The binder covered a mostly helical surface near the C-terminus of a DUF2750 domain-containing protein from Aliivibrio, where acidic side chains lay among hydrophobic ones. All structures and outcomes described here were computed, and none was measured in an experiment.

Target sequence: MSKLTSDTQANLELFISETKETQLVWSLYNEDGWISVESTEFENSEVMPFWSNKEDAAFHNVEEWADFEVTEIPLDIFVEDWLITLSEDGVLVGTNWNQQLEGKEVEASDLAKLYL

Starting minibinder, 94 residues: PSEEELRRAYEEVMRGMLIRVGRKAAKRLIAIAEKGPAVEEIRALVEAFADYLENGEDVEELREIVIAMLDLLAEHPPVLGPSEGFDFEYPKKQ

The two are predicted to dock like this:
Amino acid sequence: MSKLTSDTQANLELFISETKETQLVWSLYNEDGWISVESTEFENSEVMPFWSNKEDAAFHNVEEWADFEVTEIPLDIFVEDWLITLSEDGVLVGTNWNQQLEGKEVEASDLAKLYL
Amino acid sequence: PSEEELRRAYEEVMRGMLIRVGRKAAKRLIAIAEKGPAVEEIRALVEAFADYLENGEDVEELREIVIAMLDLLAEHPPVLGPSEGFDFEYPKKQ
């Protein structure tokens, strides 16, 4: 059963603790690339969502996102490669968005600091 | 393994991750310094990181340097979209 709630800060904290425990990050991937959406908080900004467990990502693998595959990313690759590059590209990181797609949009280097 | 041996092994893993993050952060900061007013602060951090790579042993010193570098990255959002001059391919499924 999902632990995600409407408390988006708690969902971020869960993202950190679960990824540290499992060493995995999850998102949605297909032949066109990884899922991304427009930010609701910042104009002209892309957000890529990630989840700290497979089931929470898989919840969204339906309807218009049914053609994606729930895909793992090793945590070390995520922190060392992805977050620095996302920061360089100005792409925000969605952390553990709940079943209503509510959640934080975090600057990638700020997120990386939480693993150091 | 002794408690000290375990602590040393953990420090080596963390040192490796911090160095790899630091190298990527330094590259980004150098590019920012070419365009912005934070040149001196950026230079000081990149130099401290480089000095650590040559002479440093204390993992906590390295952690402090890298965290400060990431703080600067968060303060300097991209001014221009660098995707034209820098192609990033996110990892593919294995």

In the starting model, the binder's first helix ran along the target from L116 past E80 and I84 to E88. Its third helix lay against target S109, A112 and K113, and a long C-terminal loop reached around toward target W82, W34 and Y29. Every substitution below was made in the binder, on the running best, which at first was the starting design.

## Trial 1: K93→H

Binder K93, near the tip of the loop, rested against target Y29, E69 and T71 and formed a salt bridge with E69. With histidine there, the modelled interface was essentially unchanged, and the substitution was not kept. H93 found no lasting partner, and the binder shifted on the target. Since the salt bridge could be lost at no evident cost, it probably contributed little.

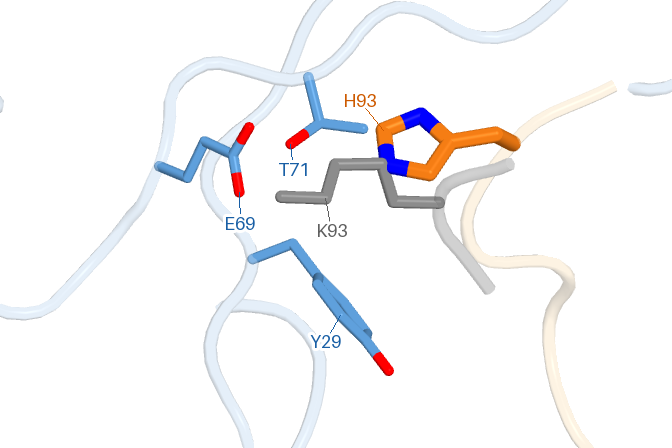
K93→H near target Y29, E69 and T71, with the old side chain in gray, the new one in orange and target residues in blue. Each close-up shows one of several predicted models, with close polar atoms joined by dashes; the description keeps to bonds found in a majority of the models.

## Trial 2: M17→Q

In the binder's first helix, M17 lay against target E80 and L116. Glutamine left the modelled interface about level, so the starting design remained the running best. Q17 kept both neighbours and added a hydrogen bond to E80. The pose also moved, bringing binder F88 against target M48 and L86 and drawing binder K93 off target T71. The new hydrogen bond may have only repaid the cost of taking a polar amide out of water.

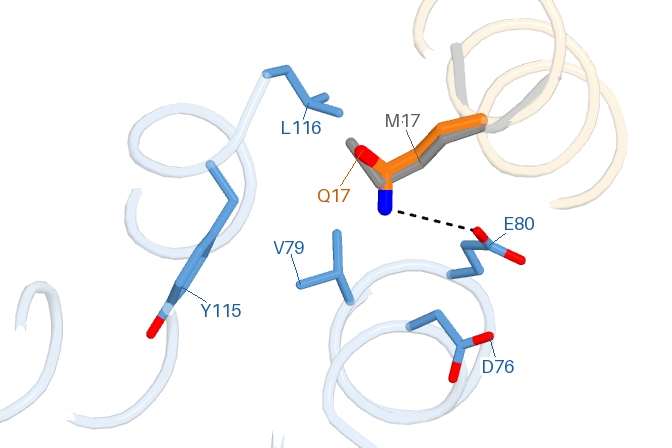
M17→Q among target D76, V79, E80, Y115 and L116.

## Trial 3: V21→F, R28→A and Y90→T

Binder V21 touched target E80, R28 hydrogen-bonded to target S87 and leaned on E88, and Y90 sat against target W34, W82 and L86. When all three were replaced, the modelled interface deteriorated, and the set was dropped. The binder could not be placed reliably, leaving no new contacts to interpret. Crowding by the larger phenylalanine or the loss of two large side chains could have been responsible, but the trial did not separate them.

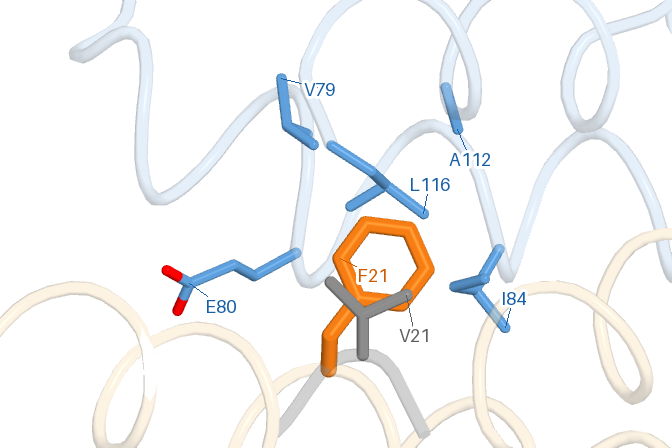
V21→F with target V79, E80, I84, A112 and L116.

## Trial 4: R28→F

Binder R28, in the first helix, hydrogen-bonded to both the side chain and the backbone of target S87 and touched E88. The modelled interface improved greatly with phenylalanine in its place, and this variant became the running best.

F28 gave up the hydrogen bonds and settled against target I84, T85 and E88. Elsewhere, binder R63 met target L116 and binder P78 met target D89, while binder L70 lost its contacts with target S109 and A112. The likely explanation was that a flat ring could bury the nonpolar parts of the isoleucine and threonine, whereas arginine's hydrogen bonds had to compete with water.

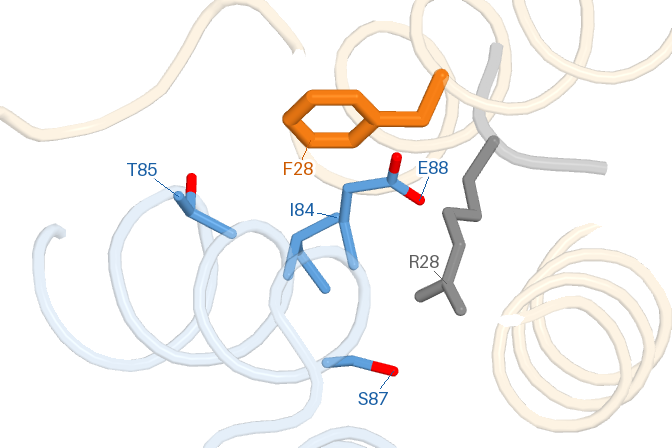
R28→F beside target I84, T85, S87 and E88.

## Trial 5: K24→W, D71→E and P78→Y

Binder K24 lay along target D81 and I84 and formed a salt bridge with D81. Binder D71 paired with target K113, and binder P78 touched target D89. Together the substitutions made the modelled interface deteriorate sharply, and none was carried forward. No dependable pose emerged. Two bulky aromatics had been introduced, one positive charge removed and one acidic side chain lengthened, so any of these changes might have disturbed the fit.

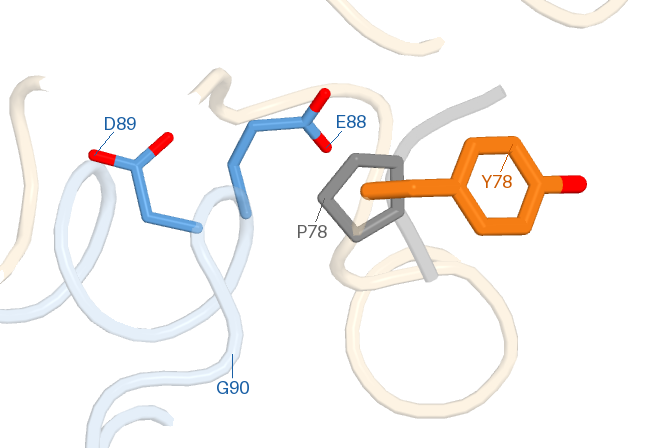
P78→Y near target E88, D89 and G90, with the variant laid onto the earlier design's pose.

## Trial 6: E11→R, F88→R and Y90→R

In the running best, binder E11 and Y90 had no consistent contact with the target, and F88 only grazed target D89. Three arginines made no appreciable difference to the modelled interface and were not retained. In a shifted pose, R88 formed salt bridges with target E46 and D89 and touched M48, R90 also paired with E46, and R11 stayed unengaged. Such ion pairs may have gained too little to offset ordering long side chains on a mobile loop.

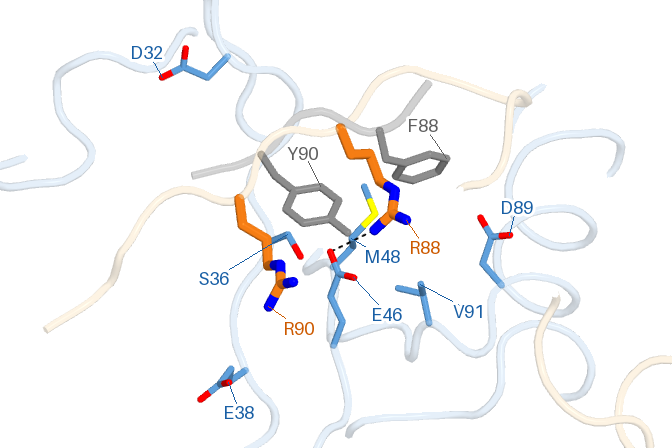
Y90→R and F88→R with nearby target residues, including E46, M48 and D89.

## Trial 7: P78→G

Binder P78, early in the loop, rested on target D89. Changing it to glycine improved the modelled interface, and G78 joined F28 in the running best. G78 made a backbone-to-backbone hydrogen bond with target E88. Binder L80 also came against E88 and hydrogen-bonded to it through its own backbone, and binder K92 reached target Y29. Proline has no amide hydrogen and restricts the chain, so removing it probably let this stretch present its backbone to the target.

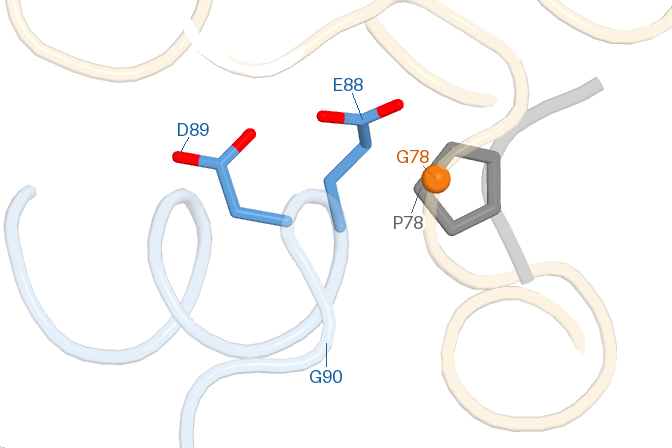
P78→G beside target E88, D89 and G90.

## Trial 8: M17→R, K24→L and K93→R

Binder M17 touched target E80 and L116, K24 paired with target D81 and touched I84, and K93 had no regular partner. The modelled interface improved, and all three substitutions entered the running best.

R17 formed salt bridges with target D76 and E80, lay along V79, E80 and L116, and hydrogen-bonded to the backbone of Y115. L24 rested on target D81 and I84 without the former salt bridge, and R93 remained free. Arginine plausibly suited its site because its stem could stand in for methionine while its charged tip reached the acids. Leucine may also have helped by covering I84, and the gain could not be assigned to any one substitution.

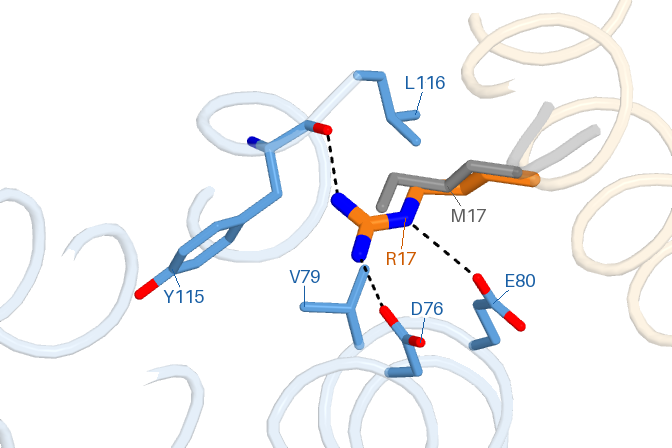
M17→R among target D76, V79, E80, Y115 and L116.

## Trial 9: D71→I

Binder D71, in the third helix, held a salt bridge with target K113. A large deterioration of the modelled interface followed the change to isoleucine, so aspartate stayed. The prediction no longer settled on a trustworthy pose. The ion pair probably helped to anchor this helix, although a branched hydrophobic side chain could also have fitted poorly. The result made D71→E a suspect in trial 5 as well, without proving it responsible.

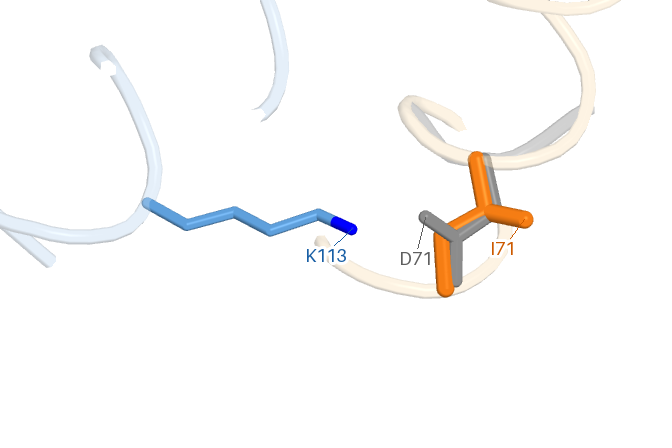
D71→I opposite target K113, with the variant laid onto the earlier design's pose.

## Trial 10: F88→S

By this point, binder F88 lay against target W82, T85 and L86. The modelled interface held steady with serine, and the running best stayed as it was. S88 made no persistent contact, while binder F86 picked up target L86. That neighbouring ring may have partly compensated, which would explain why an apparently well-seated aromatic was dispensable.

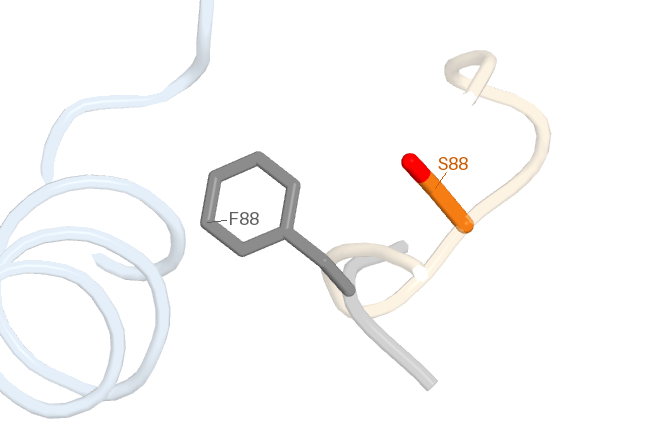
F88→S, with the old binder laid onto the new pose and no target residue near enough to draw.

## Trial 11: F88→K

The same binder ring, with its contacts to target W82, T85 and L86, was next exchanged for lysine. The modelled interface neither improved nor deteriorated, and F88 was retained. K88 touched target Y29, and binder F86 gained target M48 and L86. The loop seemed able to adopt several arrangements of similar worth.

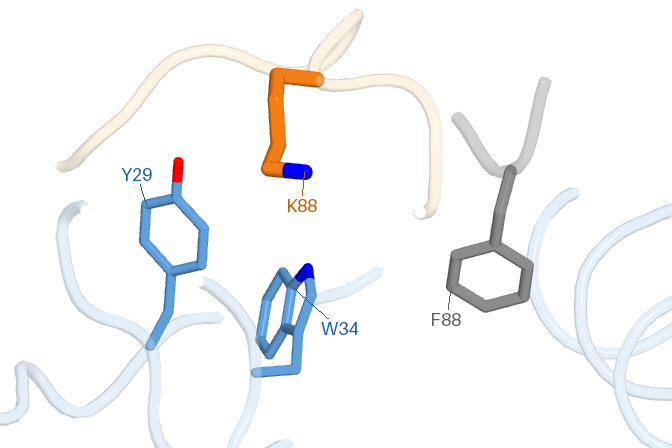
F88→K near target Y29 and W34, with the old binder laid onto the new pose.

## Trial 12: H76→Y

Binder H76, just beyond the third helix, only brushed target E88. Tyrosine had no real effect on the modelled interface and was not adopted. Y76 made the same glancing contact, suggesting that the position lay too far toward the rim for a larger ring to matter.

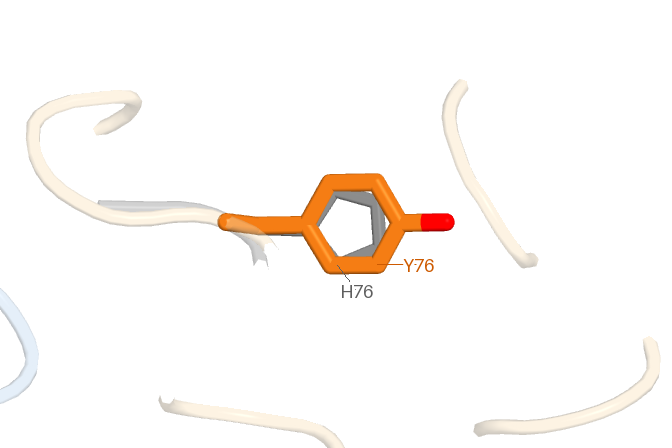
H76→Y, with no target residue near enough to draw.

## Trial 13: Y90→I

Binder Y90 leaned on target W82. After the change to isoleucine, the modelled interface was much as before, so tyrosine remained. I90 touched target Y29 instead, and binder P91 gained target I73. One small hydrophobic contact had apparently been traded for comparable ones.

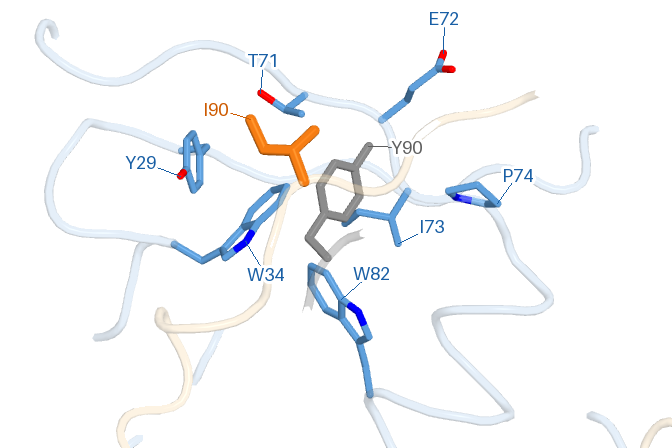
Y90→I with surrounding target residues, including Y29, W34, I73 and W82.

## Trial 14: F28→Y, G78→N and F88→R

Binder F28 covered target I84, T85 and E88, G78 shared a backbone hydrogen bond with target E88, and F88 touched target W82, T85 and L86. This combination left the modelled interface about the same and was not carried forward.

Y28 kept the ring's contacts and added a hydrogen bond to target T85, while N78 preserved the backbone bond. R88 paired with target E46 and D89 and touched M48. Unless opposing effects cancelled, either aromatic could serve at binder position 28, and position 78 did not strictly require glycine.

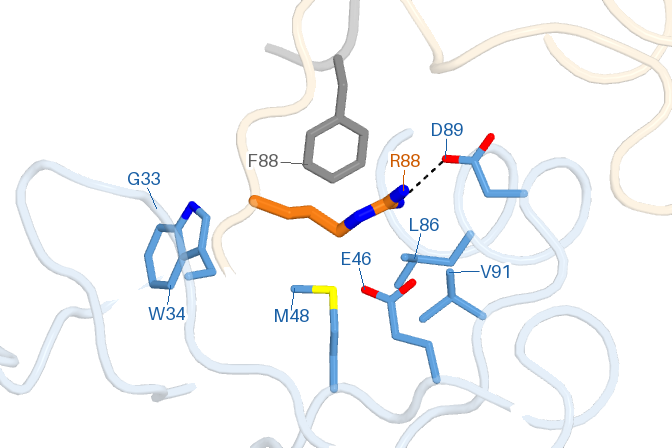
F88→R near target E46, M48, L86 and D89, with the old binder laid onto the new pose.

## Trial 15: R17→M, L80→P and S83→A

Binder R17 bridged target D76 and E80 and also engaged V79, Y115 and L116. Binder L80 touched target E88 and bonded to it through the backbone, while S83 hydrogen-bonded to target D89 through both backbone and side chain. The modelled interface deteriorated severely, and the running best was unchanged.

In a shifted pose, M17 retained only target E80 and L116, and neither P80 nor A83 held on to the target. Proline removed a backbone donor, alanine a hydroxyl and methionine a charge. Methionine had been present in earlier running bests, so the loop substitutions probably shared in the loss, though none of the three was tested alone.

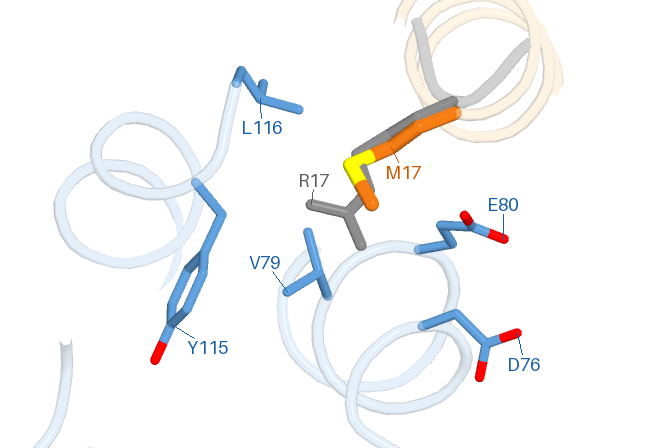
R17→M among target D76, V79, E80, Y115 and L116.

## Trial 16: F88→R

Binder F88, lying against target W82, T85 and L86, was changed to arginine with no accompanying substitution. No clear change in the modelled interface resulted, and phenylalanine was kept. R88 formed a salt bridge with target D89, and binder Y90 gained target T85. As with serine and lysine, alternative loop contacts appeared to make up for the ring.

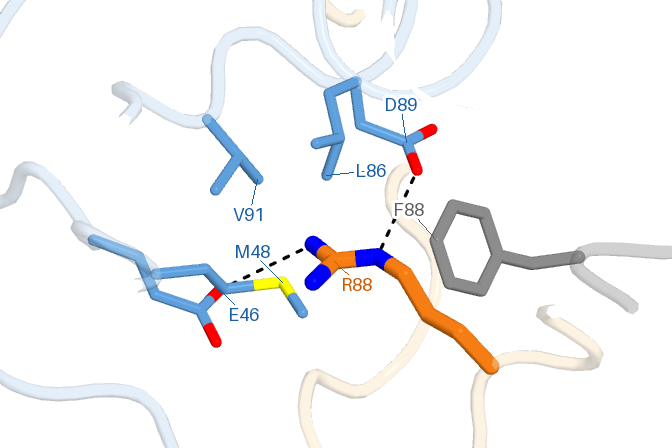
F88→R near target E46, M48, L86, D89 and V91, with the old binder laid onto the new pose.

## The overall best design

The best design came from trial 8 and carried M17→R, K24→L, R28→F, P78→G and K93→R. Its modelled interface was greatly improved over the start and was predicted with confidence.

Final sequence: PSEEELRRAYEEVMRGRLIRVGRLAAKFLIAIAEKGPAVEEIRALVEAFADYLENGEDVEELREIVIAMLDLLAEHPGVLGPSEGFDFEYPKRQ

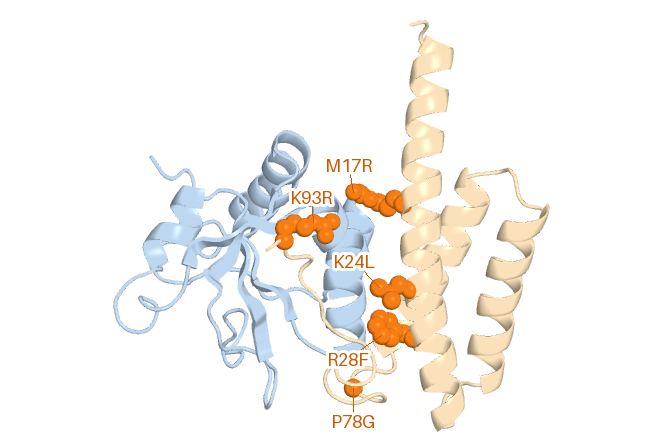
The whole final complex, with the target in pale blue, the binder in pale orange and side chains that differ from the start as orange spheres.

## What this target wanted from a binder

On the binder's first helix, the predictions favored an aromatic ring at position 28, lying over target I84, T85 and E88. They also favored arginine at 17, reaching target D76 and E80, together with leucine at 24 beside target I84, although these were introduced only as part of a group. Binder M14 and L18 against target L116, and R20 and V21 against target E80, completed that face but were not individually tested.

On the third helix, the predictions favored keeping aspartate at 71 opposite target K113. Early in the loop they favored a backbone free to hydrogen-bond with target E88 and D89, with glycine at binder position 78 (possibly asparagine), leucine at 80 and serine at 83.

The choices to avoid, on the same computed evidence, were isoleucine at 71, proline at 78 and probably at 80, and the combinations that put large aromatics at 21, or at 24 and 78. Binder positions 76, 88, 90 and 93 tolerated single substitutions without gain, and extra salt bridges from the far end of the loop brought no predicted advantage in binding.